Designing a minibinder against a bacterial heme-binding protein

A phenylalanine on a helix of this bacterial heme-binding protein sits amid a largely hydrophobic site, bordered by loops rich in prolines and aromatic rings. A 76-residue minibinder lays its third helix across it. All structures and binding effects here come from computation, not experiment.

Target sequence: MTWNQAVVTFIALGAATLSNLQSASALDMKPVLPTKLATKAAVEALETCKNKGYSVTATVIEPNGTILVTLREQEAGPHTIENSFNKAYTVSSFGRISGFSSTNQLINASKGKNAIGAFPLPAAPLYGLSYSDGGLSINSNGQLIGAIGVSGSKSGGIDNECAQAGLQTIQDDLD

Starting binder: SKAEELLEKMLKKMGMSEEQREEYMENFKKVKKSHKKTGGNFKDLSDDAKIALAFYIIMAKQSGETELAEKLLKMA

The two are predicted to dock like this:
């Protein structure tokens, strides 16, 4: 007849929470486009255009314009180096502000007589801008991590197809 | 407005003719009107208005017009 209750006690708990209070890091963590993937995309863009009969240059940049890779097919004109950069830089620069992912989208949105963006080009040259097809943003889970530009085929449309093939070859690694 | 004053001064420094400056200023006023109609929400702008605003921001940044660039970025 005695009671030994004691022990029971408890559980408790809990809930603690947590701890997970993971403090937010003082550092933001953002995905970065690896040079290996940039190179893979550039090579595929060159091969795609070569199979179409064109020698091109492909340039892949980080969002801020830092070049990760520039590959010029042997017969691509020297002007294609700067042109491929300009296409990539345009989509990176406008994409950071407007959300567009290609120079094609920028061109199409700027057409039309009543488009607000259909004003003349500025009198002074701006650095690194090209309003020609062949520039594509590179994104990972909706974040801009780079851009690719292609120049040297007979048209911006073909340049854009080559850029798209390059981007497609790495897309599974970005998501 | 202050952004319009800064923009006009920047366009003069860039060497634009009076006709070119009037065209850029008129287009900028259209962007501001469109932005006001959205209640100040950049994401609700039409695609052409987004591109135009981005163009003015890039132009201000590359011209070293830091105050203008900051004012325009607040619209984005």
């Amino acid at each position: 007849m005695t009671w030994n209750q004691a022990v029971v006690t408890f559980i408790a708990l809990g809930a603690a929470t947590l701890s997970n209070l993971q403090s937010a890091s003082a550092l933001d963590m953002k995905p970065v486009l690896p040079t290996k993937l940039a190179t893979k995309a550039a090579v595929e863009a060159l091969e795609t255009c070569k199979n179409k009969g064109y020698s091109v240059t492909a340039t892949v940049i980080e969002p801020n314009g830092t070049i990760l890779v520039t590959l010029r097919e042997q017969e691509a004109g020297p002007h294609t180096i700067e042109n491929s950069f300009n296409k990539a830089y345009t989509v990176s620069s406008f994409g950071r502000i407007s959300g567009f992912s290609s120079t094609n989208q920028l061109i199409n949105a700027s057409k039309g007589k009543n488009a607000i963006g259909a004003f003349p080009l500025p009198a002074a040259p701006l650095y690194g801008l090209s309003y020609s097809d062949g520039g594509l943003s590179i994104n990972s889970n909706g974040q801009l991590i780079g851009a690719i530009g292609v120049s040297g085929s007979k048209s911006g449309g073909i340049d854009n197809e080559c850029a798209q093939a390059g981007l497609q070859t790495i897309q599974d690694d970005l998501d | 407005s202050k952004a319009e004053e800064l923009l006009e001064k920047m366009l003069k420094k860039m060497g634009m003719s009076e006709e070119q400056r009037e065209e850029y200023m008129e287009n900028f006023k259209k962007v501001k009107k469109s932005h006001k109609k959205t209640g100040g929400n950049f994401k609700d702008l039409s695609d052409d208005a987004k591109i135009a605003l981005a163009f003015y921001i890039i132009m201000a940044k590359q011209s070293g017009e830091t105050e203008l660039a900051e004012k325009l970025l607040k619209m984005a």

That phenylalanine is target F94. Each trial mutates the baseline, the best binder so far, and is compared with it.

What does I51L+I57V do in trial 1? On helix 3, binder I51 touches target F94, F100, L106 and A109, while binder I57 touches target I97.

Result: A predicted gain, and both mutations enter the baseline. L51 also reaches target S110, V57 still meets target I97, and binder D48 adds a hydrogen bond to the target's A115 backbone. Leucine's shape may suit this hydrophobic pocket better, though neither mutation is tested alone.

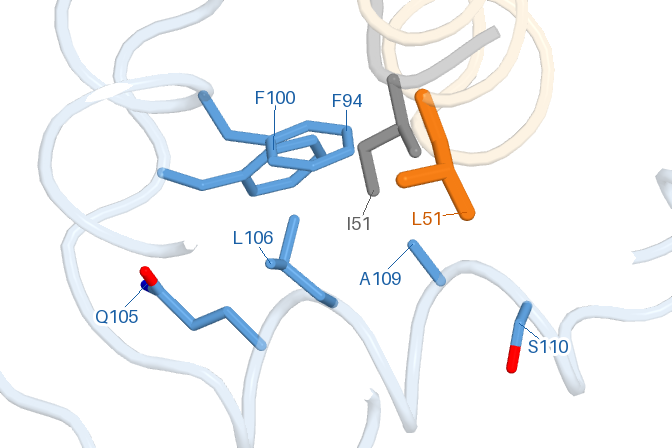
I51L, with the old side chain gray, the new one orange, and target residues including F94, F100 and S110 blue. Each close-up shows one of several predicted models, with close polar atoms joined by dashes; the discussion ignores those that don't recur across predictions.

How does N27W+V57G+I58V fare in trial 2? N27, on binder helix 2, touches target F119. Binder V57 and I58 share target I97, and I58 also meets target S93 and F94.

Result: The variant is predicted to bind more weakly. W27 spreads over target I116 to P120, but binder E23 and Y24 lose target P120. G57 and V58 all but release target I97, so lost packing may outweigh what tryptophan adds.

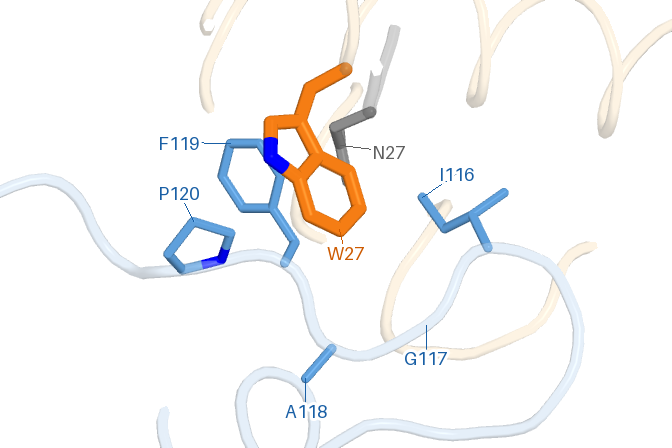
N27W beside target I116 through P120.

What about M14Y+N27M+V57W in trial 3? M14, on binder helix 1, has no stable contact, while N27 and V57 touch target F119 and I97, respectively.

Result: A predicted loss. Y14 grazes target L126, M27 adds target I116, and W57 adds target R96. However, binder I58 loses target I97, perhaps crowded out by the neighboring tryptophan.

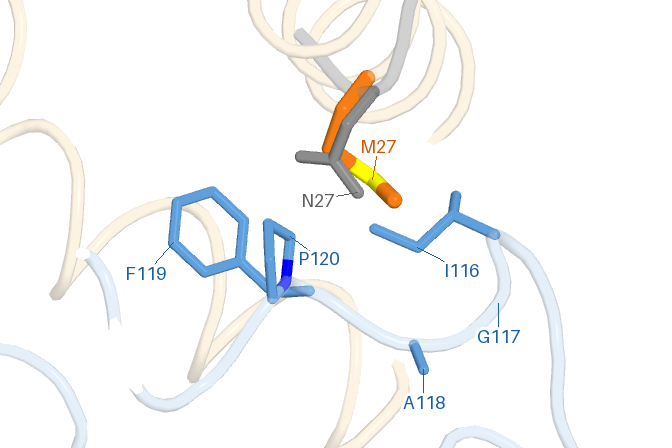
N27M near target I116 and F119.

Trial 4 adds two hydroxyls with A54S+F55Y. Binder A54 rests against target F94 and I97, and binder F55 against target F94, F119, L126 and Y131. What follows?

Result: Predicted binding is about the same, so the baseline stays. S54 hydrogen bonds to target S98, while Y55 trades target F119 for P122. The new bond may only repay the cost of taking hydroxyls out of water.

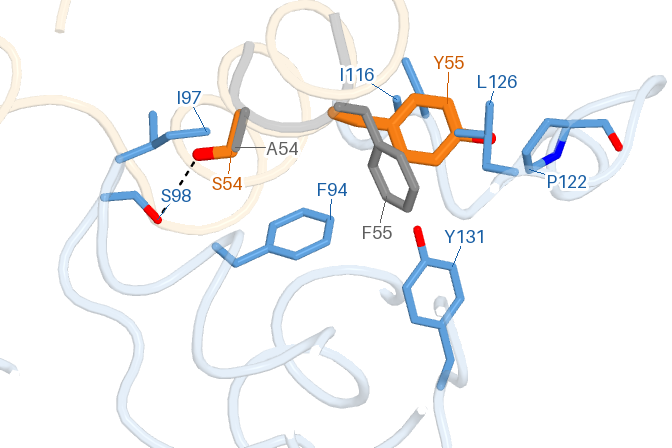
A54S+F55Y with target F94, S98 and P122.

What does D47F+F55I bring in trial 5? Binder D47, on helix 3, touches target F100, and binder F55 lies among target F94, F119, L126 and Y131.

Result: Weaker binding is predicted. The complex cannot be modelled reliably, so no contacts explain it. Branched isoleucine may be a poor substitute for a flat ring.

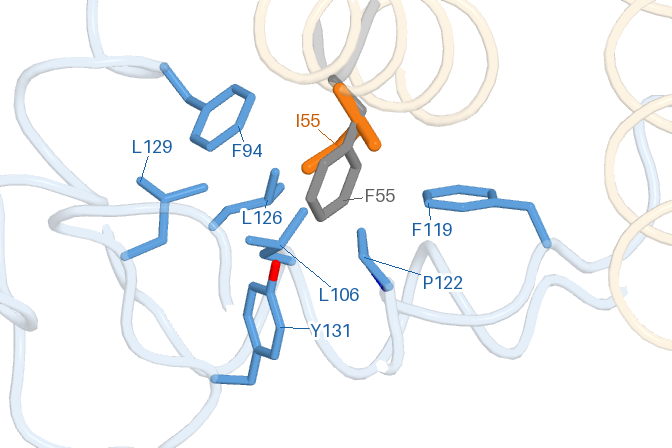
F55I with target F94, F119, L126 and Y131.

How does A52F+Q62L perform in trial 6? On helix 3, A52 touches target F119, while Q62 touches target Y127 and hydrogen bonds to its backbone.

Result: A large predicted loss, with the binder's placement uncertain. Leucine's side chain cannot make that hydrogen bond, and phenylalanine may not fit alanine's space, but both explanations are conjecture.

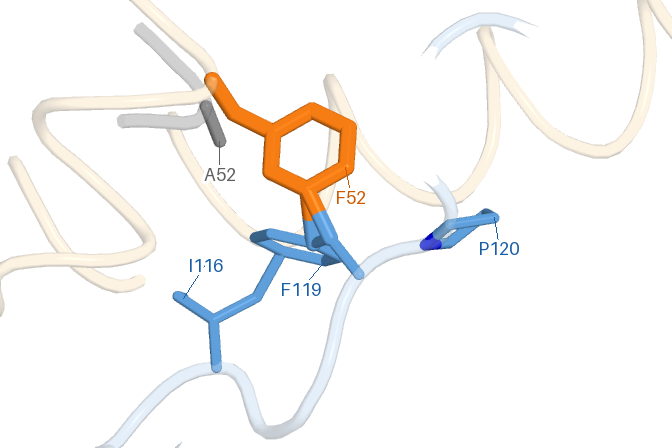
A52F with target I116, F119 and P120.

Trial 7 combines D48S+F55Y+K61E on helix 3. D48 hydrogen bonds to the target backbone at A115 and I116, F55 sits in the cluster around target F94, and K61 has no stable partner. What happens?

Result: The design is predicted to bind far more tightly and becomes the baseline. S48 keeps the bond to target I116, Y55 hydrogen bonds to the target's P122 backbone, and E61 forms a salt bridge with target R96. Binder Y24 loses target F119 and P120. The new polar pairings plausibly help, but F55Y also appears in the neutral trial 4, so it cannot take the credit alone.

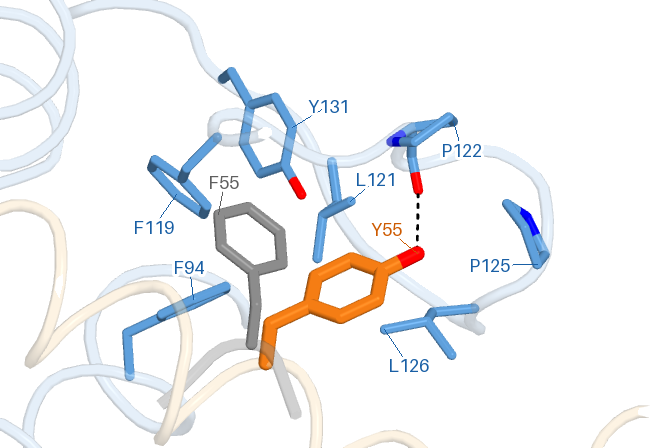
F55Y among target F94, L121, P122 and L126.

Where does L51V+Y56M lead in trial 8? Binder L51 touches target F94, F100, L106 and F119, and Y56, on the same helix, leans on target L121.

Result: Predicted binding drops sharply. V51 retains only target F100 and M56 has no lasting contact, although binder K30 and V31 pick up target I116. Valine is probably too short to fill the pocket.

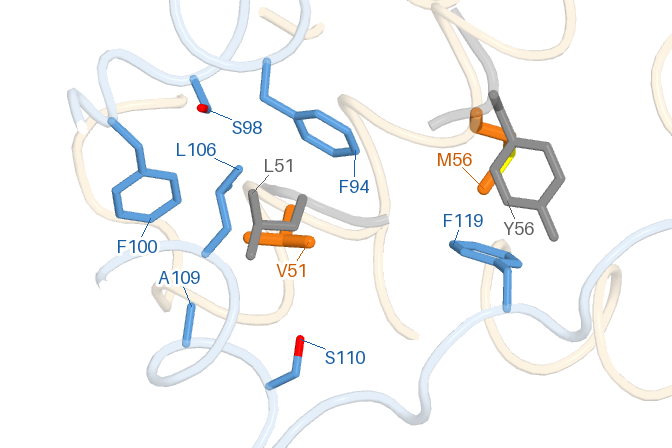
L51V+Y56M with target F94, F100, L106 and F119.

What comes of M14V+A54Y+Y55V in trial 9? M14 grazes target P125, A54 meets target F94 and I97, and Y55 touches target F94, L121, P122 and L126.

Result: A large predicted loss, without a trustworthy model of the complex. Position 55 gives up its ring and hydroxyl, and tyrosine may be too bulky at 54.

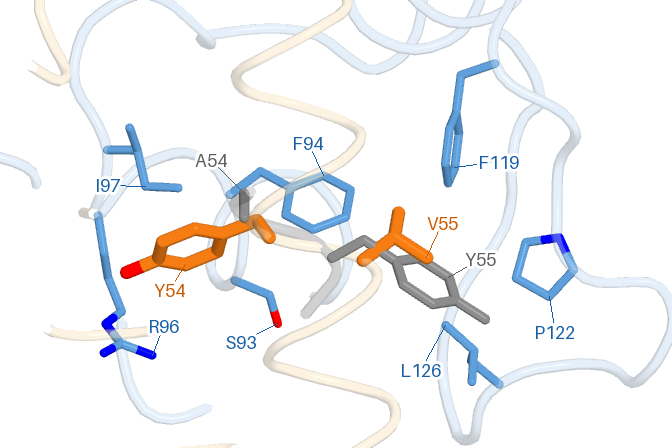
A54Y+Y55V with target F94, I97 and P122.

How about S48A+A49G in trial 10? Binder S48 touches target A115 and hydrogen bonds to the backbone of target I116, which binder A49 only brushes.

Result: Essentially no predicted change, and the baseline stands. A48 keeps target A115 but loses the bond, and G49 makes no stable contact. That bond seems to contribute little, perhaps because water can replace it.

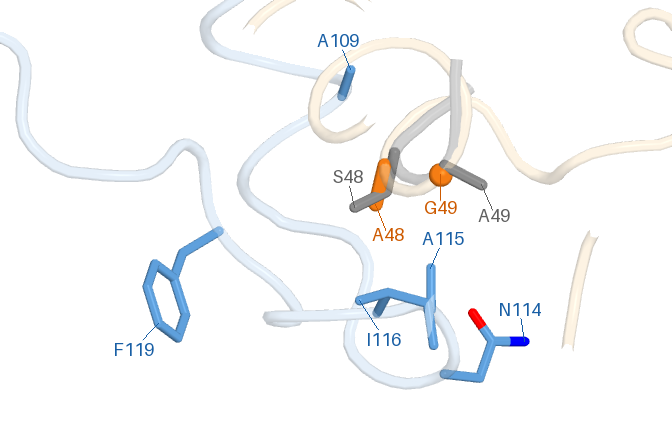
S48A+A49G beside target A115 and I116.

What is the effect of N27H+L51P+Y56R in trial 11? Binder N27 now touches target A118 and L121, L51 occupies the pocket by target F100, and Y56 meets target L121.

Result: The variant is predicted to bind far more weakly, and its contacts cannot be trusted. Proline may disrupt helix 3, while arginine would bring charge to a hydrophobic contact.

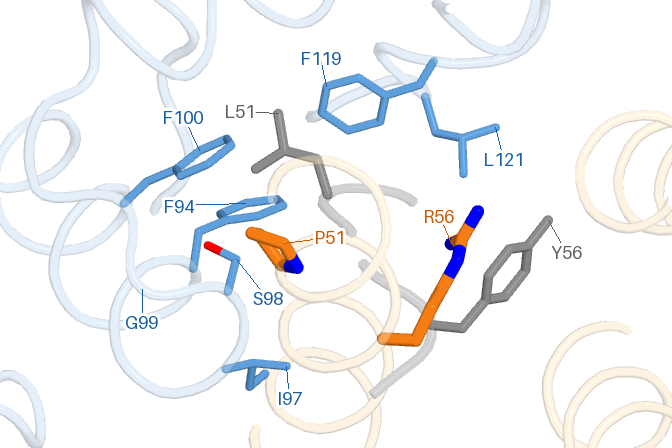
L51P+Y56R laid onto the earlier design's pose, with target F94, F100 and L121.

Trial 12 makes V31H+L51I+Y56L. V31, on binder helix 2, has no stable contact, while L51 fills its pocket and Y56 touches target L121. Which way does it go?

Result: A large predicted loss. H31 and L56 meet target F119 and binder Y24 regains its earlier contacts, but I51 misses target F94 and F119. Binder S48 and Y55 also lose their bonds to the target backbone, suggesting that the interface settles less favorably.

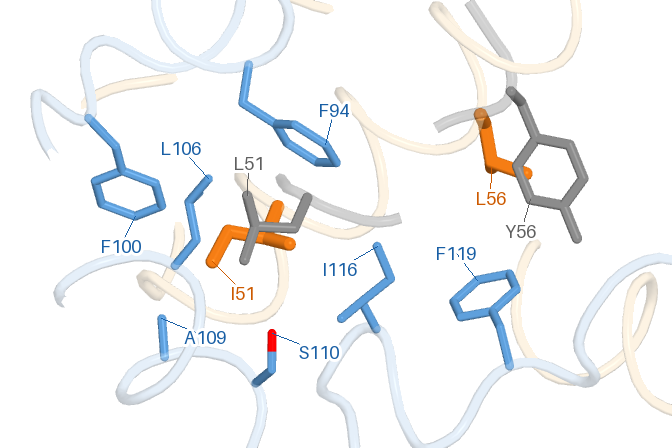
L51I+Y56L with target F94, F100 and F119.

What does N27T+A54S do in trial 13? Binder N27 touches target A118 and L121, and binder A54 lies against target F94 and I97.

Result: Tighter binding is predicted, and both mutations are kept. S54 preserves its packing and hydrogen bonds to target S98, while T27 only skims the target loop. Binder K30 and K50 gain target I116 and F100, respectively. The same serine bond accompanies no gain in trial 4, so threonine or the changed surroundings may matter.

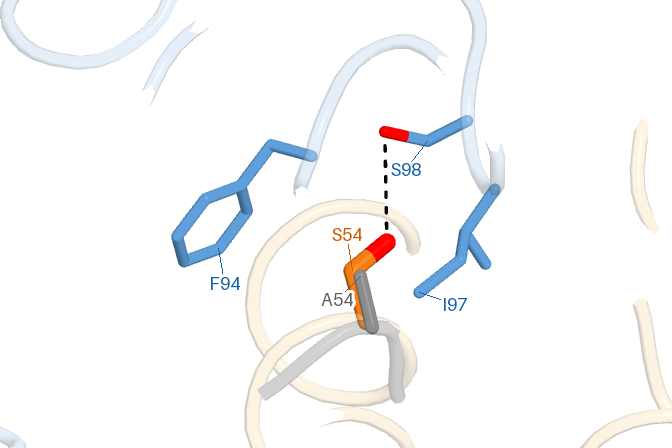
A54S with target F94, I97 and S98.

How does F42M+S54D fare in trial 14? F42, in a binder loop, touches target S98. Binder S54 hydrogen bonds to that same residue and touches target F94 and I97.

Result: A large predicted loss. M42 shifts to target I97, and D54 adds hydrogen bonds to the target backbone at I97 and S98. Yet binder Y55 loses its hydrogen bond and binder V57 loses target I97. Burying a charge beside hydrophobic residues probably costs more than the added bonds return.

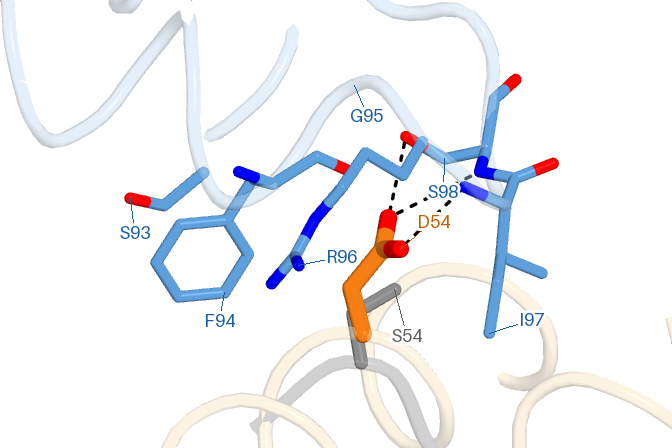
S54D beside target S93 through S98.

What follows from D44K+L51M in trial 15? D44, in a binder loop, has no stable contact, while L51 touches target F94, F100, L106, A109 and F119.

Result: A predicted gain makes this the baseline. M51 keeps those partners and adds target S110 and Y131, suggesting that its long, flexible chain fills the pocket more fully. K44 stays clear of the target, though its charge could contribute.

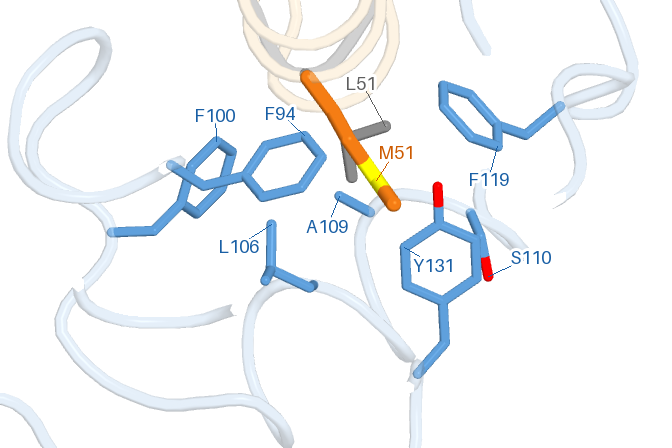
L51M among target F94, F100, S110 and Y131.

And K30Y+Y56Q in trial 16? K30, on binder helix 2, rests against target I116, and Y56 against target L121.

Result: Much weaker binding is predicted. Neither new side chain holds a target contact, and binder T27 and Y55 also lose target L121. New hydrogen bonds from binder T27 and S48 to the target backbone apparently cannot replace that hydrophobic packing.

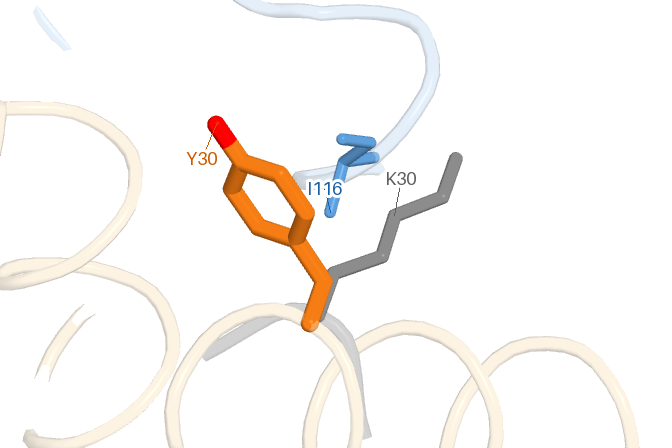
K30Y near target I116, with the old binder laid onto the new pose.

What happens with S46E+Y55Q in trial 17? S46, in a binder loop, touches target N114. Binder Y55 sits against target F94, L121 and L126 and bonds to the target's P122 backbone.

Result: A large predicted loss. E46 only grazes target N114 and I116. Q55 touches target F94 and F119 and bonds to the P120 backbone, but leaves L121, P122 and L126. A hydrogen bond without the ring seems insufficient.

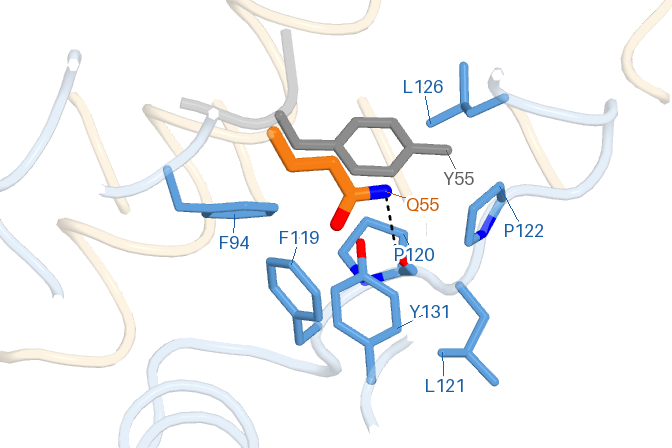
Y55Q with target F94, F119, P120 and P122.

How does S46L+M59L turn out in trial 18? Binder S46 touches target N114, and M59, on helix 3, touches target L126.

Result: Predicted binding falls steeply, and no dependable structure shows why. Both variants that replace S46 fare badly, hinting that this loop prefers serine, but each carries another mutation.

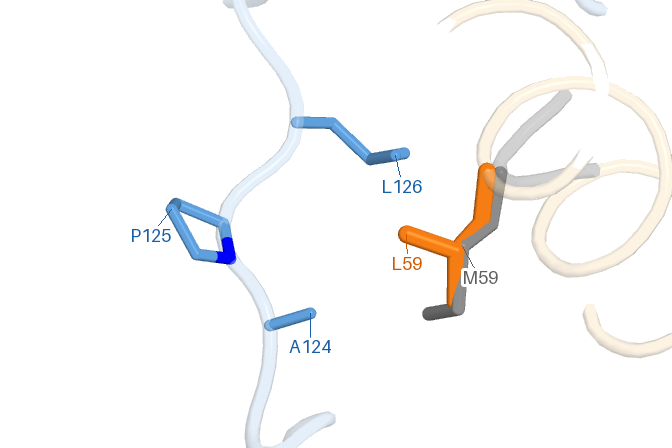
M59L with target A124, P125 and L126.

The best design is the baseline from trial 15, which carries N27T+D44K+D48S+I51M+A54S+F55Y+I57V+K61E and is predicted to bind far more tightly than the start, with a confidently modelled interface.

Final binder: SKAEELLEKMLKKMGMSEEQREEYMETFKKVKKSHKKTGGNFKKLSDSAKMALSYYVIMAEQSGETELAEKLLKMA

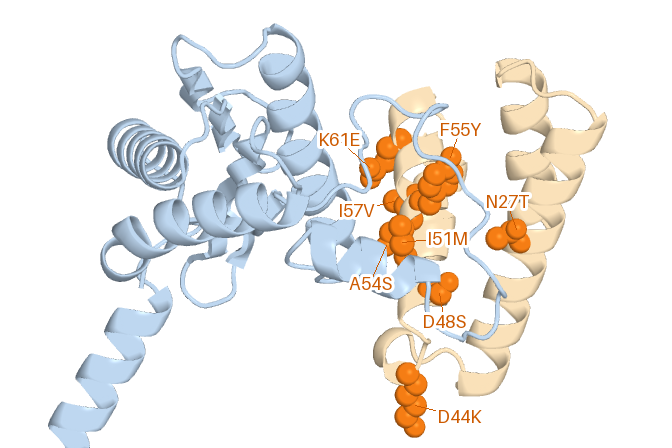
The final complex, with the target pale blue, the binder pale orange and side chains that differ from the start as orange spheres.

What does this target want from a binder? The predictions favor a helix that covers target F94 with binder positions 51, 54, 55 and 58, though each preference is inferred from mutations made in groups. Position 51 suits a long hydrophobic side chain such as methionine, reaching target F100, L106 and Y131. Position 54 suits a small, uncharged one, with serine able to bond to target S98. Position 55 suits an aromatic ring, and tyrosine there can also bond to the target's P122 backbone.

Around that core, the predictions favor hydrophobic cover: binder V57 and I58 on target I97, binder Y56 on target L121, and binder M59 on target L126. Polar partners sit at the edge, where binder E61 pairs with target R96, binder Q62 with the target's Y127 backbone, and binder S46 and S48 with target N114.

They disfavor valine or proline at 51, bulk or charge at 54, glycine or tryptophan at 57, and removing the ring at 55 or 56. In these models, extra hydrogen bonds do not rescue a design that gives up its hydrophobic fit.